Client: The target is a DNA-binding XRE family transcriptional regulator from Burkholderiales.

Target sequence: MNRCDDTHPALDCRHDNPASPHPEAHPILVQASLDRLGKRLVRARKLRELTQEDLAHLSDVSLSTLRALEAGADGVALGNFLKVLQGLNLLDQVEDWLDPRRDPETVNFVERRLGGG

Starting minibinder: GLTPLERRRLKKRLARLKERLRRAIAMLKRVIAAGKEKSWRGQFLKKNIVQDRIDIAKVKRALAQ

Predicted complex (target, then binder):
């Protein structure tokens, strides 16, 4: 049975105009990334039909921590962010972060050691 | 061979994974009791439990070395 017809959470999500109350906390590009991650967390949670309380409980973080992450706050520990990803079954997305095989500087390093190949 | 430090870290990870599994099972039981087992939430909780069990097995395998 497919439940997407009436109540699919992603169809109800609108992210047209999120606001950040703290533009001075980080450089603008960093804050924009935090805002984007927060919106994507909200969308991922709603797709799974989880309340904020549900996800905070599954992730072993406080409700206030989850709300701060979803709002793009700049002071939440990385460990808590990763716990929330694990609560969503998305922790594997982090496996590609900083992978040397995907780092362009790895290519430059290999080329320099092999004579600029 | 695992070093004693690596073994201790894996044991702590195993304990955390078991606690995560316990929480997910408790939530799923409440969802089932509410008649919502087939909801997206219920379906996701089942997937969450399967993933926790997979992760636990990986850590147990690493500890057996």
């Amino acid at each position: 049975m497919n439940r997407c017809d009436d109540t699919h959470p992603a169809l109800d999500c609108r992210h047209d105009n999120p606001a950040s109350p703290h533009p001075e906390a980080h450089p603008i590009l960093v804050q924009a990334s935090l805002d984007r991650l927060g919106k994507r967390l909200v969308r991922a949670r709603k797709l799974r039909e989880l309340t904020q309380e549900d996800l905070a409980h599954l992730s072993d973080v406080s409700l206030s921590t989850l709300r701060a992450l979803e709002a793009g706050a700049d002071g939440v520990a990385l460990g808590n962010f990763l716990k929330v990803l694990q609560g969503l079954n998305l922790l594997d997305q982090v496996e590609d972060w900083l992978d040397p095989r995907r780092d362009p500087e790895t290519v430059n390093f290999v080329e320099r050691r092999l004579g600029g190949g | 061979g695992l070093t004693p430090l690596e073994r201790r870290r894996l044991k702590k990870r195993l304990a955390r994974l078991k606690e995560r599994l316990r929480r997910a099972i408790a939530m799923l039981k409440r969802v089932i009791a509410a008649g919502k087992e087939k909801s997206w939430r219920g379906q996701f909780l089942k997937k969450n439990i399967v993933q926790d069990r997979i992760d636990i097995a990986k850590v147990k395998r690493a500890l057996a070395q």

Consultant: All structures and binding outcomes here are computer predictions, not measurements.

Client: How does a variant with F44->W and L45->M, in the binder's second helix, fare?

Consultant: F44 rests against the target's R48, L50, L88 and N89, and L45 against its L58. Predicted affinity falls, so the starting design stays. The new side chains cannot be placed reliably, which leaves the cause open.

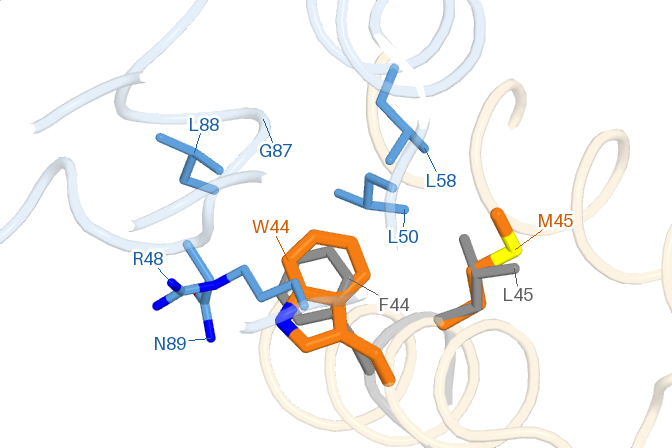
F44->W and L45->M near target R48, L50, L58, L88 and N89, with old side chains gray, new ones orange and target residues blue. Throughout, dashed lines are the polar contacts of just the one model drawn; the text goes by what most predictions agree on, which may be fewer bonds.

Client: What about R41->K, in the same helix?

Consultant: R41 lies against target E49, hydrogen-bonds to its backbone and forms a salt bridge with target D54. Predicted affinity rises sharply, making this the best design so far. Lysine gives up that hydrogen bond but keeps the salt bridge and touches both E49 and L50 on the target. Its slimmer tip probably fits better while supplying the same charge.

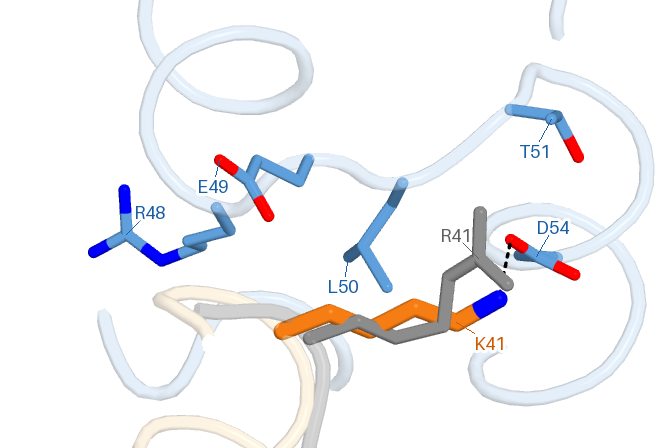
R41->K beside target E49, L50 and D54.

Client: And adding R16->S with W40->A?

Consultant: R16, in the first helix, has no stable target partner, while W40, in the second, leans on target E49. The pair is computed to be favorable, and both are kept. S16 also lacks a steady partner, while A40 still touches E49 and bonds to it through its own backbone. The large ring seems dispensable, though either substitution could be responsible for the gain.

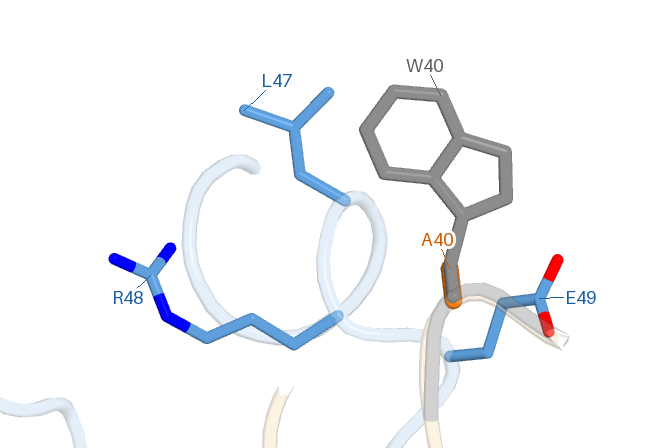
W40->A beside target L47, R48 and E49.

Client: What does A40->V do from there?

Consultant: It replaces the alanine that touches and hydrogen-bonds to target E49. Predicted affinity is essentially unchanged, so A40 stays. Valine meets target R48 and E49 without the backbone bond, and binder M27 picks up target H57. These changes may simply offset each other.

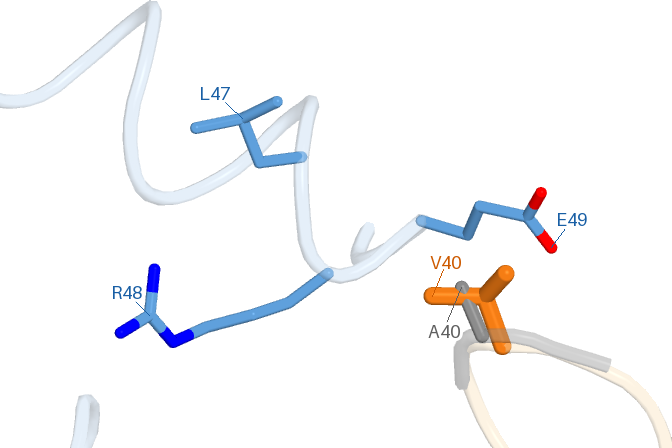
A40->V near target L47, R48 and E49.

Client: How about M27->K with S39->A?

Consultant: M27, in the first helix, sits against target D54 and L58, and S39, in the binder's loop, only grazes target E49. This variant underperforms in silico by a wide margin and is dropped. K27 keeps those neighbors, forming a salt bridge to D54 and a hydrogen bond to target H57, while A39 remains peripheral. Binder R23 also stops resting on target D60. Burying a charge beside L58 may cost more than the new bonds repay, but the lysine's effect is not isolated.

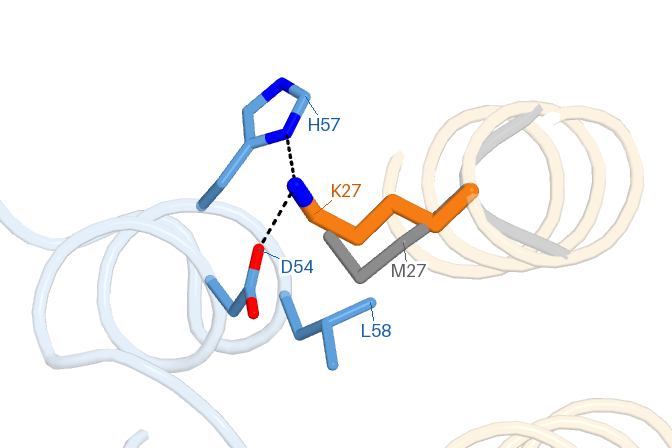
M27->K beside target D54, H57 and L58.

Client: What happens with S39->Y and A40->M?

Consultant: S39 skims target E49, which A40 touches and bonds through its backbone. The combination is computed to be unfavorable, and neither is kept. Y39 and M40 make the same contacts as their predecessors, so the interface offers no clear explanation.

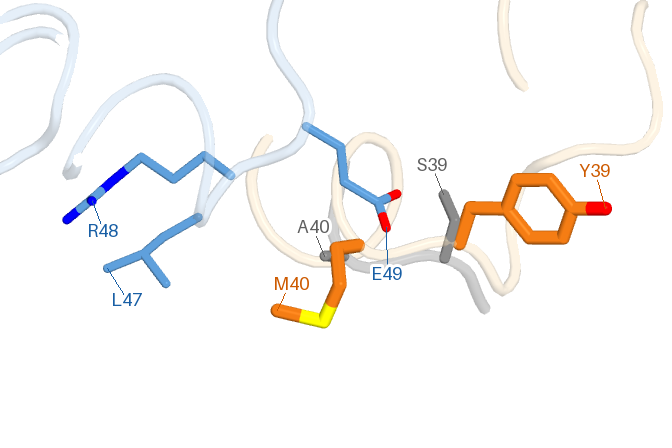
S39->Y and A40->M near target L47, R48 and E49.

Client: And A40->E alone?

Consultant: Again, the alanine's partner is target E49. The variant comes out about level with the best design so far, which stands. Glutamate preserves both the contact and the backbone bond. Since valine is tolerated too, the side chain here probably contributes little.

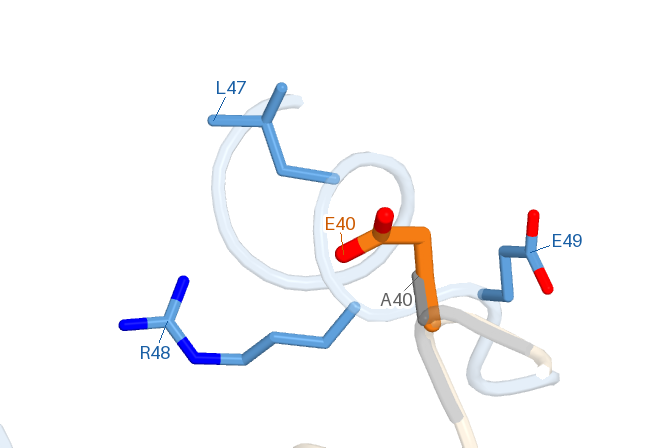
A40->E next to target L47, R48 and E49.

Client: What about E19->K with R23->H, in the first helix?

Consultant: E19 has no lasting target contact. R23 touches target H57 and D60, bonding to the backbone of H57 and forming a salt bridge with D60. The variant outperforms the best design so far in silico, and both substitutions carry forward. K19 takes over the salt bridge, while H23 stays against H57. Binder S16 now bonds to D60, and binder R20 trades its bond to the target backbone at L58 for one at K83. Replacing a negative charge with a positive one near D60 plausibly helps, although the credit cannot be divided.

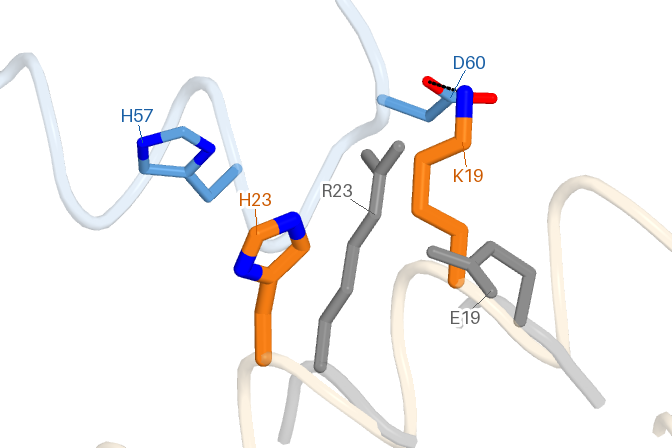
E19->K and R23->H beside target H57 and D60.

Client: How do R20->N and F44->L fare together?

Consultant: R20 reaches from the first helix across target L58, S59 and Q86, hydrogen-bonding to Q86 and the backbones of S59 and K83. F44 occupies the target's R48, L50, L88 and N89 patch. Predicted affinity falls steeply, and both originals stay. N20 bonds to the target backbone at L58 and D60 but misses K83 and Q86, L44 loses N89, and binder K19 loses its salt bridge. Either smaller side chain may lack the necessary reach.

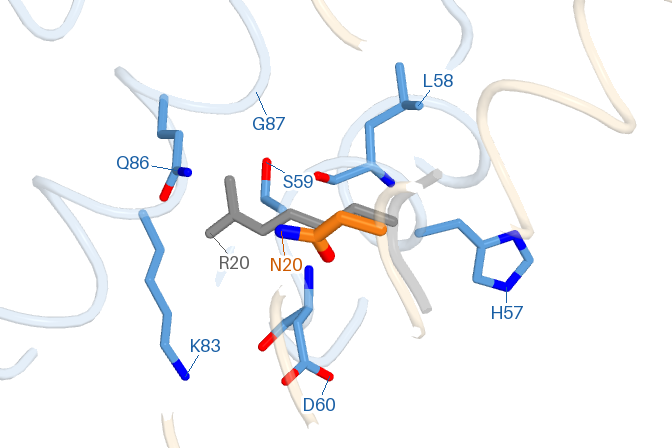
R20->N among target L58, S59, D60, K83 and Q86.

Client: And S16->H?

Consultant: S16 hydrogen-bonds to target D60. This substitution is computed to be unfavorable, so serine remains. Histidine keeps the bond and presses against D60, but binder R20 leaves target S59 and bonds to the backbones of L58 and Q86. The extra bulk may disturb that neighboring arginine.

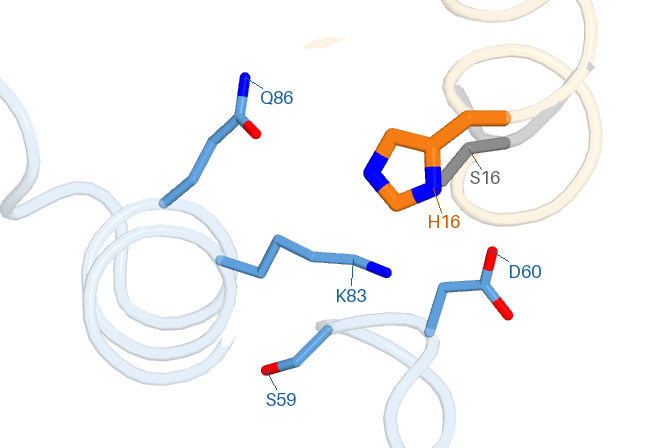
S16->H near target S59, D60, K83 and Q86.

Client: What comes of F44->W with N48->R?

Consultant: F44 sits in the patch around target L50 and L88, and N48, a helical turn along, bonds to target N89 and the backbone of G87. There is a large fall in predicted affinity, and the pair is discarded. Both new residues reach target L58 and G87 but lose N89, and binder S16 loses its bond to D60. Larger side chains may crowd this region. Both variants containing W44 underperform in silico, though neither tests it alone.

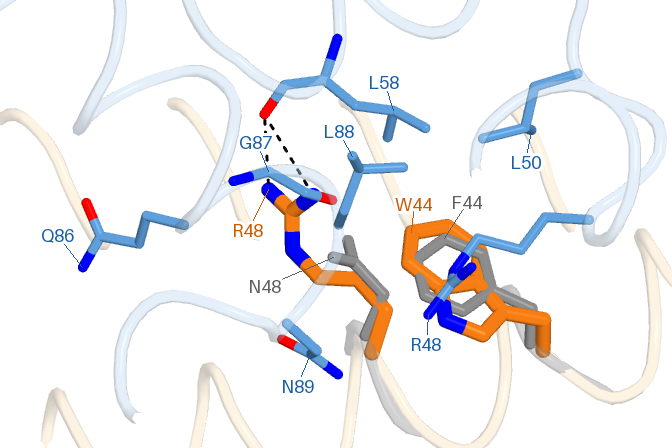
F44->W and N48->R among target R48, L50, L58, G87, L88 and N89.

Client: What about K41->E?

Consultant: K41 touches target E49 and L50, bonds to E49 through its backbone and pairs with the charge of D54. The variant underperforms in silico, so lysine stays. Glutamate loses those contacts and puts a negative charge near D54, probably turning attraction into repulsion.

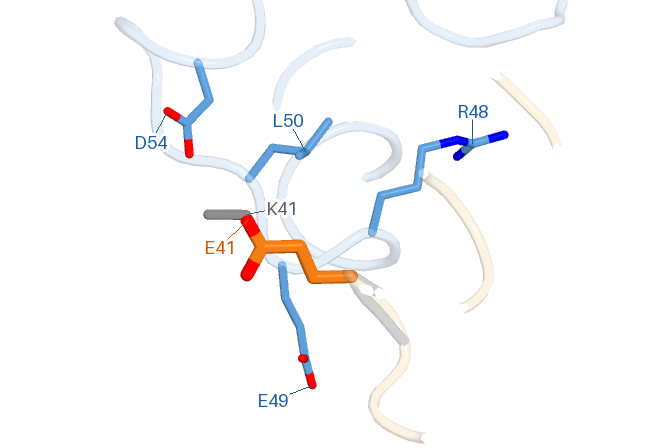
K41->E beside target E49, L50 and D54.

Client: And A40->L with F44->H?

Consultant: A40 touches target E49, and F44 meets target R48, L50, L88 and N89. Predicted affinity falls, and neither is adopted. Both replacements keep those partners, and H44 adds a bond to the backbone of target G87. However, binder K47 and Q51 lose hold of N89. That loss, or a more polar ring between the leucines, could account for the result.

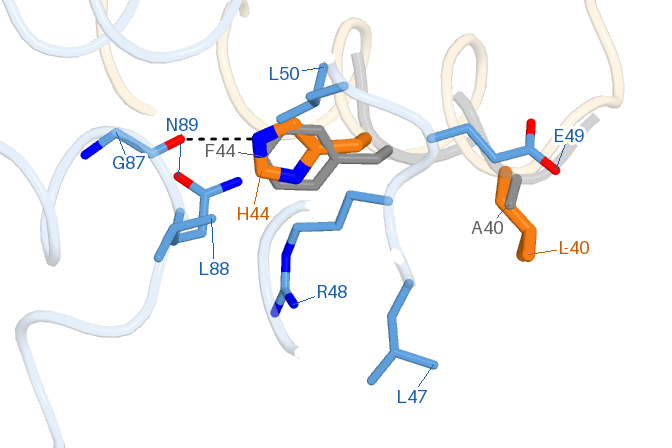
A40->L and F44->H near target E49, L50, G87, L88 and N89.

Client: How does L17->R do, in the first helix?

Consultant: L17 only brushes target Q86. The substitution is computed to be unfavorable and is left out. R17 lies against Q86 and hydrogen-bonds to it, but binder R20 loses its bonds to the target backbone at S59 and K83, and binder K19 sits less snugly against D60. The new bond seems to come at the expense of a more useful network.

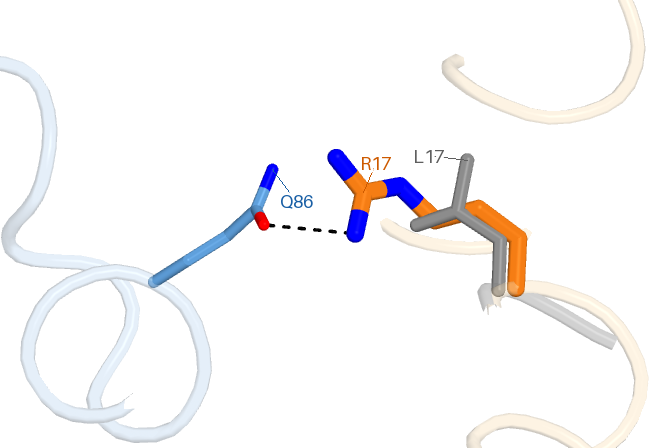
L17->R beside target Q86.

Client: What about K41->I with D55->F?

Consultant: K41 contacts target E49 and L50 and forms the salt bridge with D54, while D55, further along the second helix, hydrogen-bonds to target Q86. The pair underperforms in silico and is not retained. I41 keeps the E49 and L50 contacts without the salt bridge, and F55 touches Q86 without bonding. Nonpolar contact apparently cannot replace one or both of those polar interactions.

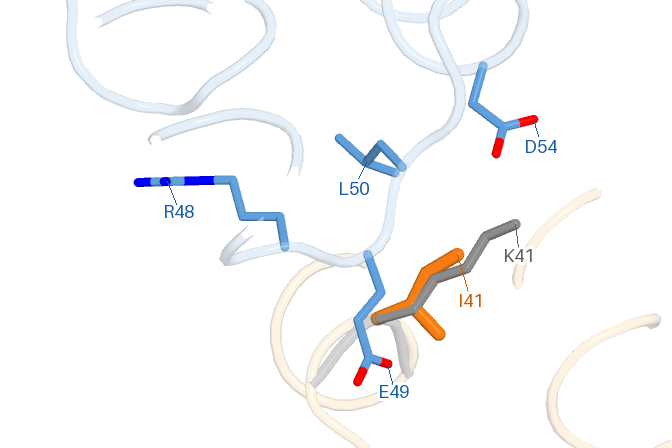
K41->I next to target E49, L50 and D54.

Client: And S16->N with S39->H?

Consultant: S16 bonds to target D60, and S39 lies at the fringe of target E49. Predicted affinity falls markedly, so both serines stay. N16 scarcely reaches D60, and H39 remains marginal. The lost hydrogen bond may contribute, but the contacts hardly explain so large a drop.

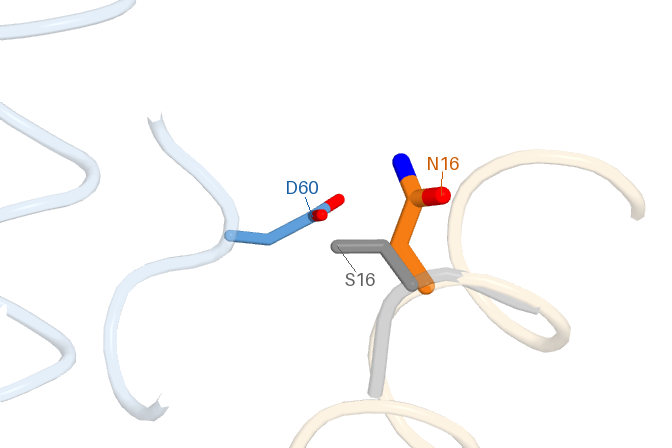
S16->N beside target D60.

Client: Which design is best overall?

Consultant: The one carrying R16->S, E19->K, R23->H, W40->A and R41->K. Its predicted affinity is far above that of the start, and its interface is modelled with confidence.

Final sequence: GLTPLERRRLKKRLASLKKRLRHAIAMLKRVIAAGKEKSAKGQFLKKNIVQDRIDIAKVKRALAQ

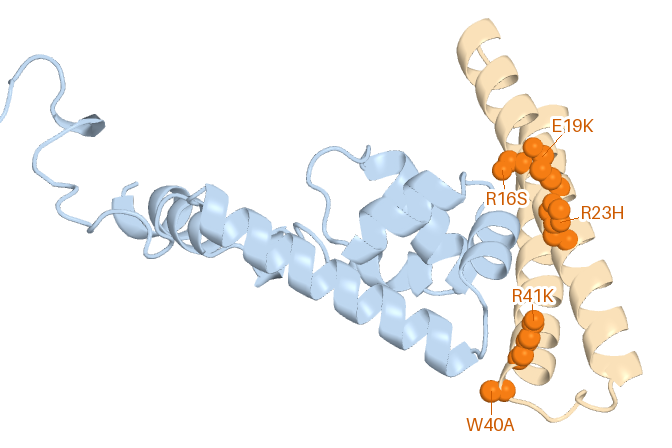
The whole final complex, with the target pale blue, the binder pale orange and side chains that differ from the start as orange spheres.

Client: So what does this target want from a binder?

Consultant: On the binder's first helix, the predictions favor a small hydrogen-bonding serine at 16 and a positive lysine at 19, both facing target D60. They also favor a long arginine at 20 reaching target S59, K83 and Q86, histidine at 23 against H57, and uncharged methionine at 27 beside L58.

On the second helix, the clearest preference is lysine at 41, pairing with target D54 while touching L50. Nonpolar F44 and L45 cover the target's leucines, while N48, Q51 and the backbone of K47 engage target N89, and D55 bonds to target Q86. Alanine suffices at 40, where valine and glutamate are tolerated.

The predictions argue against a negative charge at 41 and against larger residues at 16 or 17 that rearrange R20. Less firmly, because the substitutions come in pairs, they disfavor a charge at 27, a shorter side chain at 20, and replacing S39, F44 or N48. An added contact is often no advantage in silico when its neighbors lose theirs.